Refining a nanobody against an XRE family transcriptional regulator

The starting design is a nanobody that sits on a largely helical face of an XRE family transcriptional regulator, using both its framework and its three binding loops (CDRs). All structures and binding effects here are computed, and none has been checked by experiment.

Target sequence: MTMMHSPPHPGEVLKELYLEPLNLTITEAAKGLQIARKTLSMLVNCHAGVSAEMALKLAKAFNTTPESWLNMQQQYSLWESERAVDTSQIRTFSWPHNENEHRA

Starting nanobody: EVQLVESGGGLVQPGGSLTLSCAASGFTISDYVSAWYRQAPGKKRELVAGIKSDGRTYYADSVKGRFTISRDNAKNSVYLQMNSLRAEDTAVYYCAALGGPGDSSGSGGPYWGQGTLVTVSS

This is the structural model for those sequences.
């Protein structure tokens, strides 16, 4: 069966693969990340996404790259939006053909 | 090209065993957090097991004691040994590579496989 993949929200990944295995509470992790507890709680409960600022903090804290967190967020957001956004009426614009320079 | 390819899914009876394999190409799997996720019909994708670059593992409560994640760095592969299988383990299983220190492409993941179906049925 070929199925479209449903990527996890980055907040789920943070909670399940980083916080829980390290036995970090939301309170402890928020202090270490220098953010409000509520801000982190919103992320791990998947009520907020990963911003660039958050990605930088997570990357430093967990020895990853900011890009990996932002890519996770992008994959989740695109998957979620593809289910919700109807693009069937969106016009596809065409560039004029340039016979001198663009052949493929 | 970066690629993860799962294999080893199939039909198995309750109480049986199955080994899933995940072969990585285009990057070094041991530099990443590797994980198996599964998605049953009508359910959200859920984390099953993870293995960090340092070898530490994580398991969902529903599979602890029955499933084992492992990594073979020479084969650039991650495995999921599934024992004592139950009907509720029926799902498409996906391999993922997450949160790496970056690769030659600069992306650092995440990378996903296409999935392999596991059916546990009498």
């Amino acid at each position: 069966m070929t199925m479209m993949h449903s990527p996890p929200h980055p907040g789920e990944v943070l909670k399940e693969l980083y916080l829980e295995p390290l036995n970090l509470t939301i309170t402890e992790a928020a202090k270490g990340l220098q953010i409000a507890r509520k801000t982190l709680s919103m992320l791990v409960n998947c009520h907020a996404g990963v911003s660039a600022e958050m990605a930088l903090k997570l990357a430093k804290a967990f020895n990853t790259t900011p890009e990996s967190w932002l890519n996770m967020q992008q994959q989740y957001s695109l998957w979620e939006s593809e289910r919700a956004v109807d693009t069937s009426q969106i016009r596809t614009f065409s560039w004029p053909h340039n016979e001198n320079e663009h052949r493929a | 090209e970066v690629q993860l390819v799962e294999s080893g899914g199939g039909l198995v009876q309750p109480g049986g065993s199955l080994t899933l394999s995940c072969a990585a190409s285009g990057f070094t799997i041991s530099d990443y957090v590797s994980a198996w996720y599964r998605q049953a019909p009508g359910k959200k994708r859920e984390l099953v097991a993870g293995i960090k670059s340092d070898g530490r593992t994580y398991y969902a409560d529903s599979v602890k004691g029955r499933f084992t994640i492992s990594r073979d760095n020479a084969k650039n592969s991650v495995y999921l040994q599934m024992n004592s299988l139950r009907a509720e383990d029926t799902a498409v299983y996906y391999c993922a590579a997450l949160g790496g220190p970056g690769d030659s492409s600069g992306s650092g993941g995440p990378y996903w496989g296409q999935g392999t179906l596991v059916t546990v049925s009498s």

Residues are numbered sequentially along each chain, not by an antibody scheme. In the binder's framework, Tyr37 and Trp112 rest on target Pro8, Arg45 meets target Ser6, and Leu47 lies against target Glu16 and Leu17. Trp112 also hydrogen-bonds to target Gln75. CDR1 reaches target Tyr18, CDR2 reaches target Glu20 and Pro21, and CDR3 meets the target helix bearing Asn71, Met72 and Gln75. Each mutant is made from, and compared with, the working design, the best nanobody so far.

1. The first mutant has lysine in place of Gly100 and glutamine in place of Pro110, both in CDR3. The glycine grazes target Thr64 and Thr65; the proline packs against target Asn71, Met72 and Gln75, with a backbone hydrogen bond to Gln75. The predicted effect is negative. The nanobody docks differently, with Gln110 beside target Glu20, Pro21 and Asn23 and Lys100 lacking a steady partner. Losing the proline's packing may contribute.

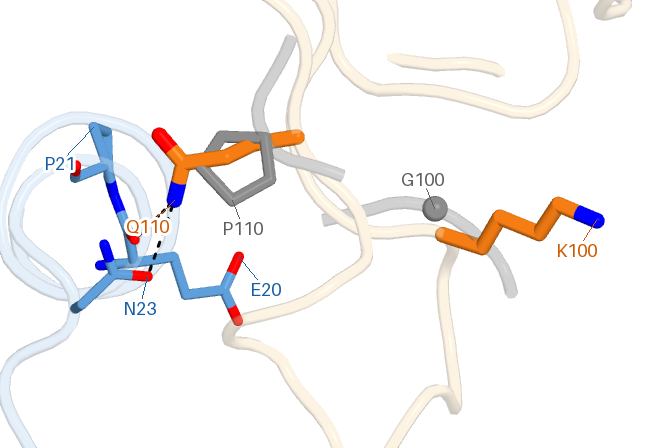
Glutamine in place of Pro110 and lysine in place of Gly100 (old side chains gray, new orange), with target Glu20, Pro21 and Asn23 (blue) and the old binder superposed on the new pose. The close-ups each come from a single predicted structure, whose polar contacts are dashed; the discussion ignores those that don't recur across predictions.

2. Next comes arginine in place of Gly102, a CDR3 residue that brushes target Thr65. The predicted effect is neutral, and the working design stands. Arg102 lies against Thr65 and forms a salt bridge with target Glu67, but ordering a long, well-hydrated side chain may cost as much as it returns.

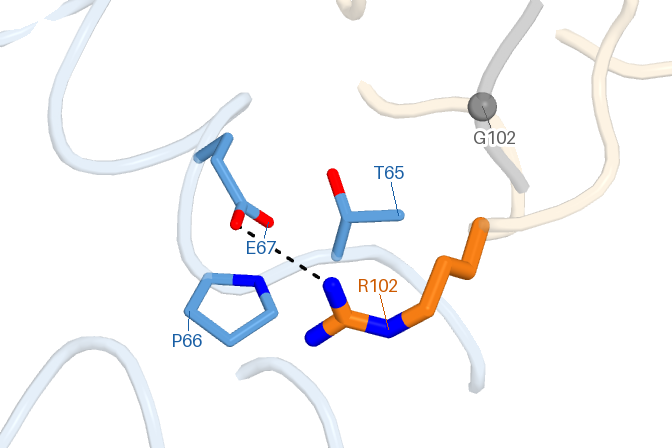
Arginine in place of Gly102, with target Thr65, Pro66 and Glu67.

3. This mutant pairs proline in place of Gly50, which skims target Leu17 from CDR2, with tyrosine in place of Pro110, which rests on target Asn71, Met72 and Gln75. Their predicted effect is negative. Pro50 meets Leu17 and Tyr110 extends to target Pro7 and Pro8, but the pose shifts: binder Tyr37 leaves Pro8, and binder Gly109 and Trp112 lose their hydrogen bonds. The larger ring may displace its neighbors.

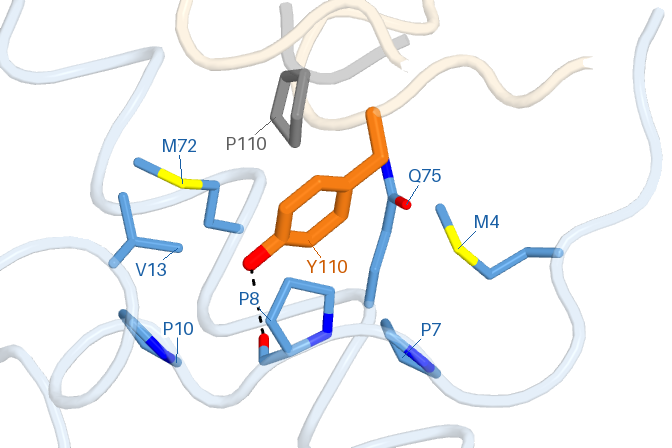
Tyrosine in place of Pro110, with target Pro7, Pro8, Met72 and Gln75.

4. Leucine goes in place of Lys52 in CDR2, valine in place of Ser104 in CDR3, and alanine in place of Pro110. The lysine lightly touches target Leu17, Tyr18 and Leu22, the serine has no steady contact, and the proline covers target Asn71, Met72 and Gln75. The predicted effect is negative. Leu52 and Val104 add no contacts. Ala110 keeps the backbone bond to Gln75 but loses the packing, and binder Gly109 lets go of Asn71, which plausibly explains the decline.

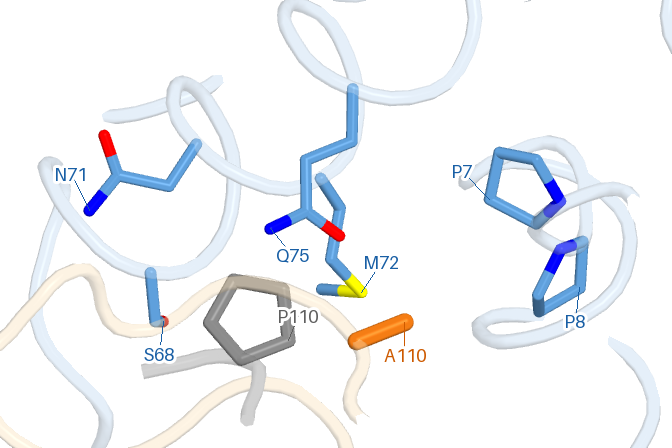
Alanine in place of Pro110, with target Asn71, Met72 and Gln75.

5. Threonine stands in place of Val33, which packs against target Tyr18 from CDR1, and asparagine in place of Tyr58, which hydrogen-bonds to target Glu20 and rests on Pro21 from CDR2. The predicted effect is positive, and this becomes the working design. Asn58 keeps the Pro21 contact and bonds to the backbone of target Glu16, while Thr33 makes only light contact. The backbone of binder Ser107 gains a bond to target Thr65. These new bonds may help, though neither replacement can be credited alone.

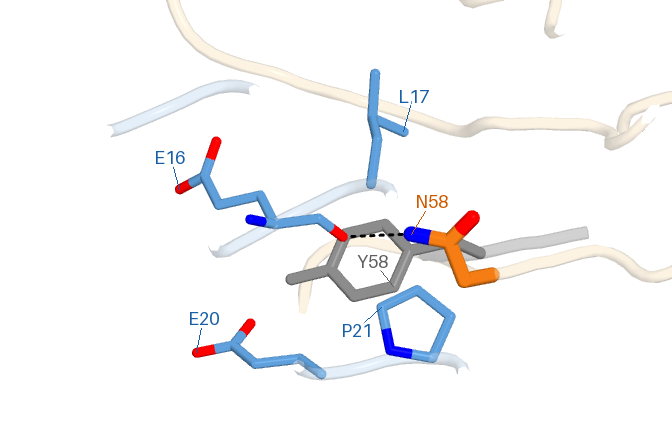
Asparagine in place of Tyr58, with target Glu16, Glu20 and Pro21.

6. This mutant carries leucine in place of Ala35 in CDR1, with arginine in place of Gly100 and lysine in place of Gly109 in CDR3. Ala35 grazes target Leu17, Gly100 skims target Asn63 to Thr65, and the Gly109 backbone bonds to target Asn71. The predicted effect is strongly negative. No reliable pose emerges, so crowding by the three larger side chains is only a guess.

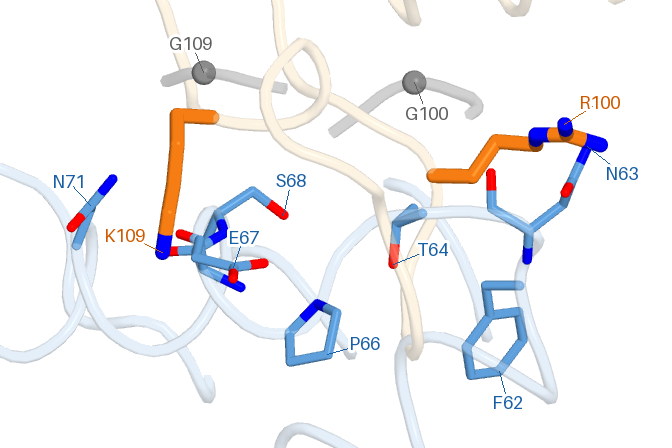
Lysine in place of Gly109 and arginine in place of Gly100, superposed on the earlier pose, with target Asn63, Thr64, Glu67 and Asn71.

7. Lysine is put in place of Gly99, a CDR3 residue in faint contact with target Tyr18, Thr64 and Ser68. This has a large negative predicted effect, and the nanobody cannot be placed with confidence. The site may not accommodate a long side chain, or the loop may need glycine's flexibility.

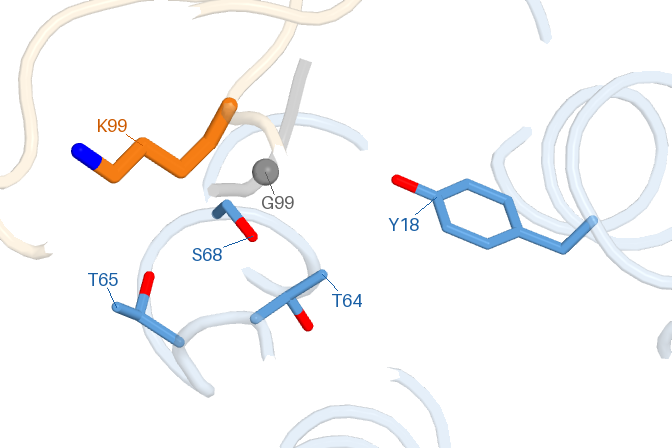
Lysine in place of Gly99, with target Tyr18, Thr64 and Ser68.

8. Lysine comes in place of Asn58, phenylalanine in place of Leu98, and arginine in place of Gly102. The asparagine contacts target Glu16 and Pro21; in CDR3, the leucine just reaches target Val13, Leu17 and Tyr18, and the glycine target Thr65. The predicted effect is positive, so all three are carried forward. Lys58 and Arg102 form salt bridges with target Glu20 and Glu67 respectively, and Phe98 packs against target Val13, Leu17 and Met72. Charge pairing and nonpolar packing could both contribute, although Arg102 alone is neutral in mutant 2.

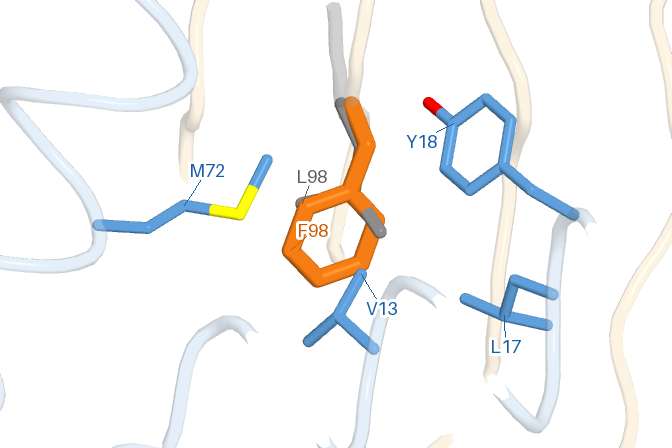
Phenylalanine in place of Leu98, with target Val13, Leu17, Tyr18 and Met72.

9. Tyrosine is put in place of Thr33, which now rests on target Leu17, and glutamate in place of Pro110, now against target Ser68, Asn71 and Met72. Together they have a strongly negative predicted effect. With no dependable pose the cause is uncertain; extra bulk near Leu17 and a charge beside nonpolar Met72 are both candidates.

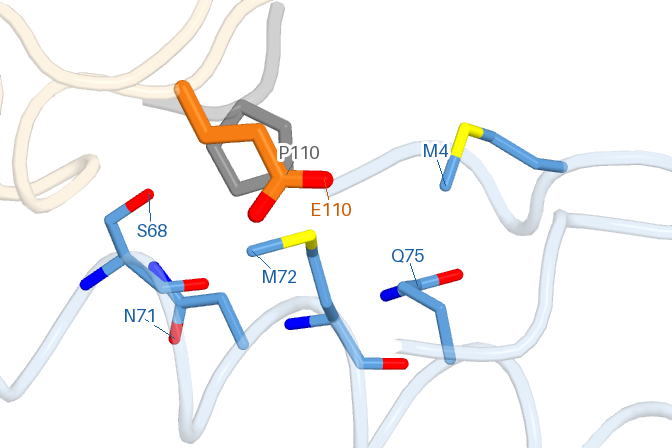
Glutamate in place of Pro110, with target Ser68, Asn71 and Met72.

10. Here the only replacement is phenylalanine in place of Pro110, on target Ser68, Asn71 and Met72. Its predicted effect is negative. Phe110 contacts target Pro8, Met72 and Gln75, and new polar contacts appear elsewhere. However, binder Ser107 and Gly109 lose their backbone bonds and Thr33 its packing. Proline's compact, rigid ring probably holds the loop where those bonds can form.

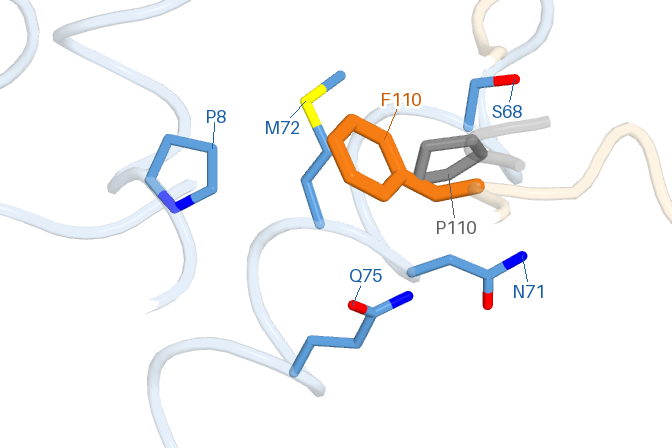
Phenylalanine in place of Pro110, with target Pro8, Met72 and Gln75.

11. CDR3 receives methionine in place of Gly99, glutamine in place of Arg102, and arginine in place of Ser107. The glycine skims target Tyr18, Asn63, Thr64 and Ser68, Arg102 pairs with target Glu67, and the serine's backbone bonds to target Thr65. The predicted effect is negative, and large. Met99 nestles among target Tyr18, Thr64, Ser68, Trp69 and Met72, but the salt bridge and the Thr65 bond disappear. Those losses, or strain in the loop, may outweigh the packing.

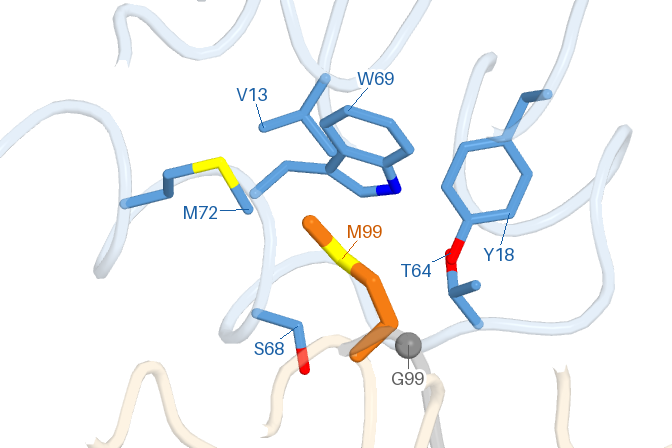
Methionine in place of Gly99, with target Tyr18, Trp69 and Met72.

12. Histidine alone goes in place of Gly99, which has those same faint contacts. The predicted effect is negative. His99 fills the same site as methionine and hydrogen-bonds to target Tyr18, while binder Lys52 loses its bond to the backbone of target Leu17. The richer contacts do not explain the result; glycine may permit a backbone shape that other residues strain.

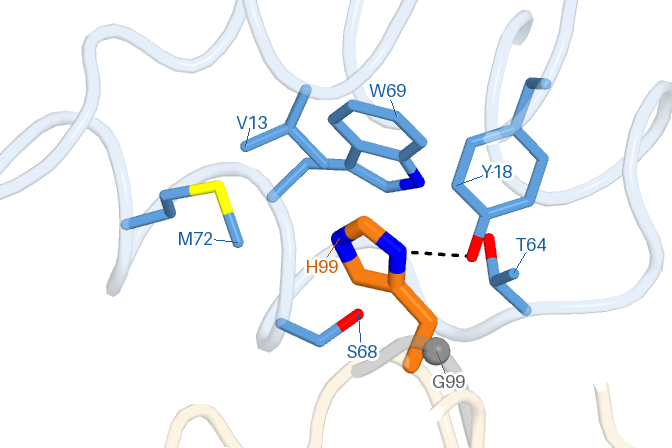
Histidine in place of Gly99, with target Tyr18, Ser68 and Trp69.

13. This mutant has histidine in place of Lys58, the salt-bridge partner of target Glu20. A negative effect is predicted. His58 bonds to the backbone of target Glu16 and rests on Pro21, but the bridge is gone, as is binder Thr33's packing on target Leu17. A mostly uncharged ring seems a poorer match for the glutamate.

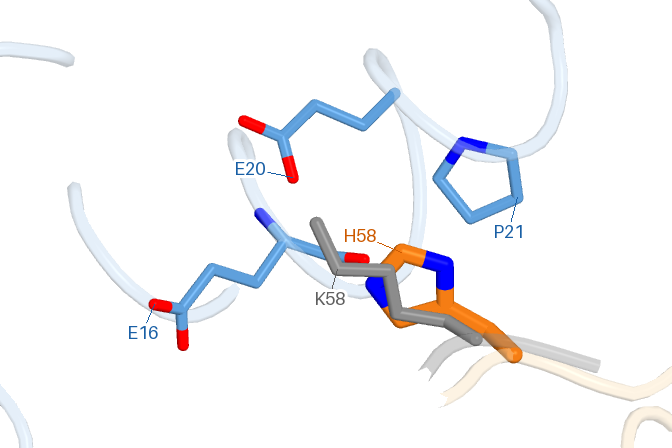
Histidine in place of Lys58, with target Glu16, Glu20 and Pro21.

14. Leucine is put in place of Lys52, which hydrogen-bonds to the backbone of target Leu17. The predicted effect is positive, and the replacement joins the working design. Leu52 packs against target Pro21 and Leu22, a nonpolar patch that probably suits it better than a charge. It lacks these contacts in mutant 4, so its value appears to depend on the surrounding sequence.

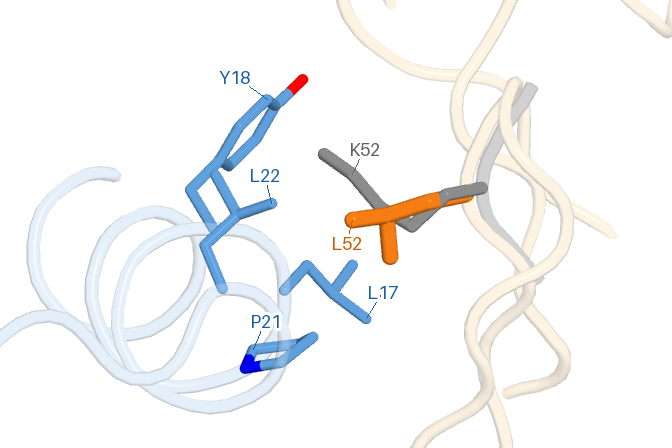
Leucine in place of Lys52, with target Leu17, Pro21 and Leu22.

15. Leucine returns in place of Phe98, which lies against target Val13, Leu17 and Met72. The predicted effect is neutral, so phenylalanine stays. Leu98 only brushes that patch, but binder Thr33 gains packing on target Tyr18, perhaps in compensation. The aromatic ring seems dispensable here.

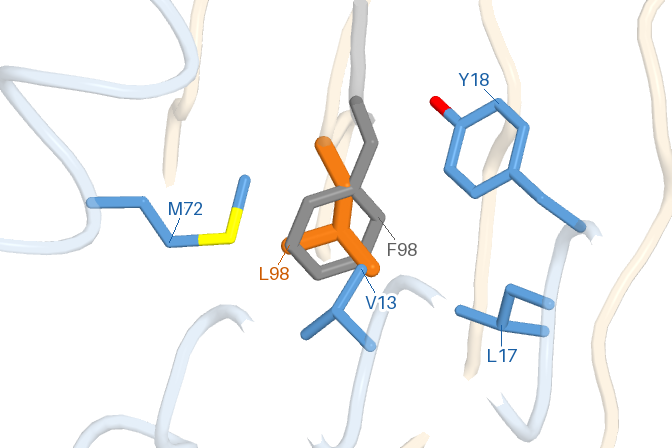
Leucine in place of Phe98, with target Val13, Leu17 and Met72.

16. Serine stands in place of Lys58, and glutamine in place of both Phe98 and Gly108. The lysine contacts target Glu20 and Pro21, the phenylalanine target Val13, Leu17 and Met72, and the CDR3 glycine grazes target Thr65 and Ser68. The predicted effect is strongly negative. Gln108 hydrogen-bonds to Thr65, but Ser58 makes no salt bridge and Gln98 retains only Met72. Losing a charge pair while putting a polar group on a nonpolar patch is a likely cause.

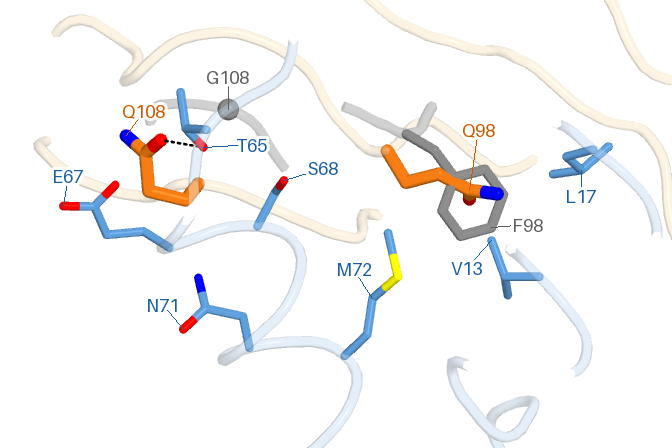
Glutamine in place of Phe98 and Gly108, with target Val13, Leu17, Thr65, Glu67 and Met72.

17. Tyrosine, the starting residue, goes in place of Lys58, which pairs with target Glu20 and rests on Pro21. This has a negative predicted effect. Tyr58 keeps both partners but offers a hydrogen bond instead of a salt bridge, suggesting that the positive charge itself matters.

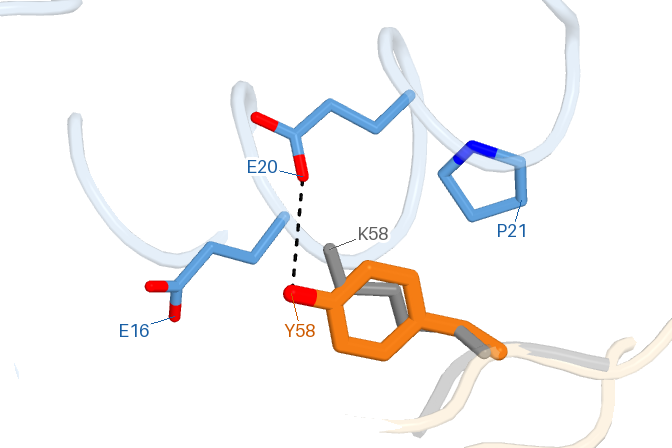
Tyrosine in place of Lys58, with target Glu16, Glu20 and Pro21.

18. CDR3 takes valine in place of Gly100 and tyrosine in place of Pro101, which both skim the target loop from Asn63 to Thr65. The predicted effect is negative. Val100 makes little contact, while Tyr101 packs against target Thr64 and forms a backbone-to-backbone bond with Asn63. The contacts do not account for the decline; removing a glycine and a proline may alter the loop's preferred shape.

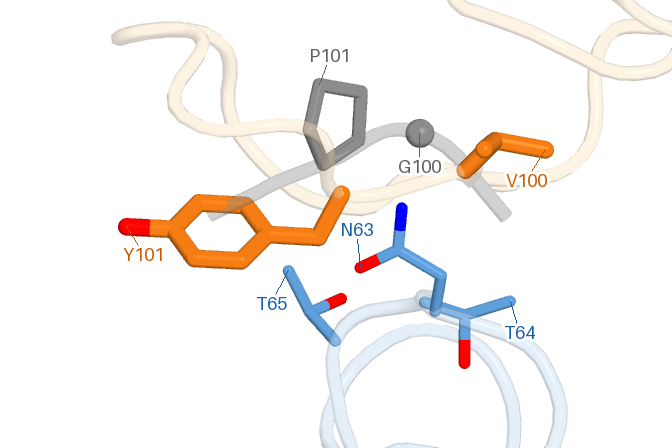
Tyrosine in place of Pro101 and valine in place of Gly100, with target Asn63, Thr64 and Thr65.

The best design is mutant 14, which differs from the start by Thr33, Leu52, Lys58, Phe98 and Arg102. Their combined predicted effect is strongly positive, and the interface is modeled with confidence.

Final nanobody: EVQLVESGGGLVQPGGSLTLSCAASGFTISDYTSAWYRQAPGKKRELVAGILSDGRTKYADSVKGRFTISRDNAKNSVYLQMNSLRAEDTAVYYCAAFGGPRDSSGSGGPYWGQGTLVTVSS

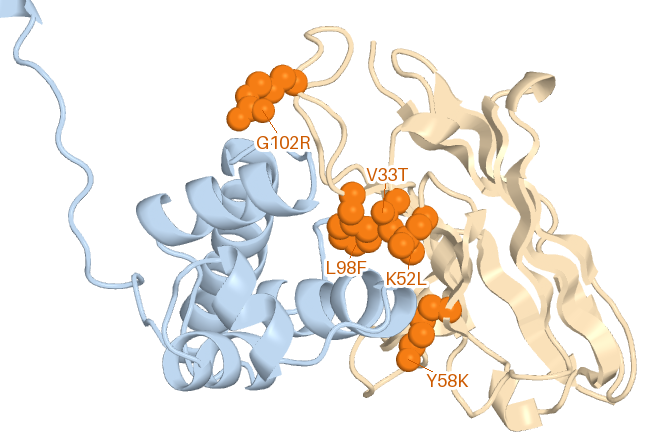
The final complex, with the target pale blue, the binder pale orange, and side chains that differ from the start as orange spheres.

The predictions favor a binder that covers this target's nonpolar patches and pairs with the glutamates beside them. In CDR2, that means leucine at position 52 against target Pro21 and Leu22, and positively charged lysine at 58 facing target Glu20. Binder position 98 accepts phenylalanine or leucine near target Val13, Leu17 and Met72, while Arg102 shows no benefit alone. The framework supplies further contacts, though none is tested by replacement: Tyr37 and Trp112 on target Pro8, Leu47 on target Glu16 and Leu17, and Lys44 paired with target Glu12.

In CDR3, the predictions favor keeping Gly99, Pro110 and the Gly109 backbone bond to target Asn71. They disfavor bulk at binder position 99, every mutant lacking Pro110, and loss of the charge at 58, even when the replacement makes new contacts.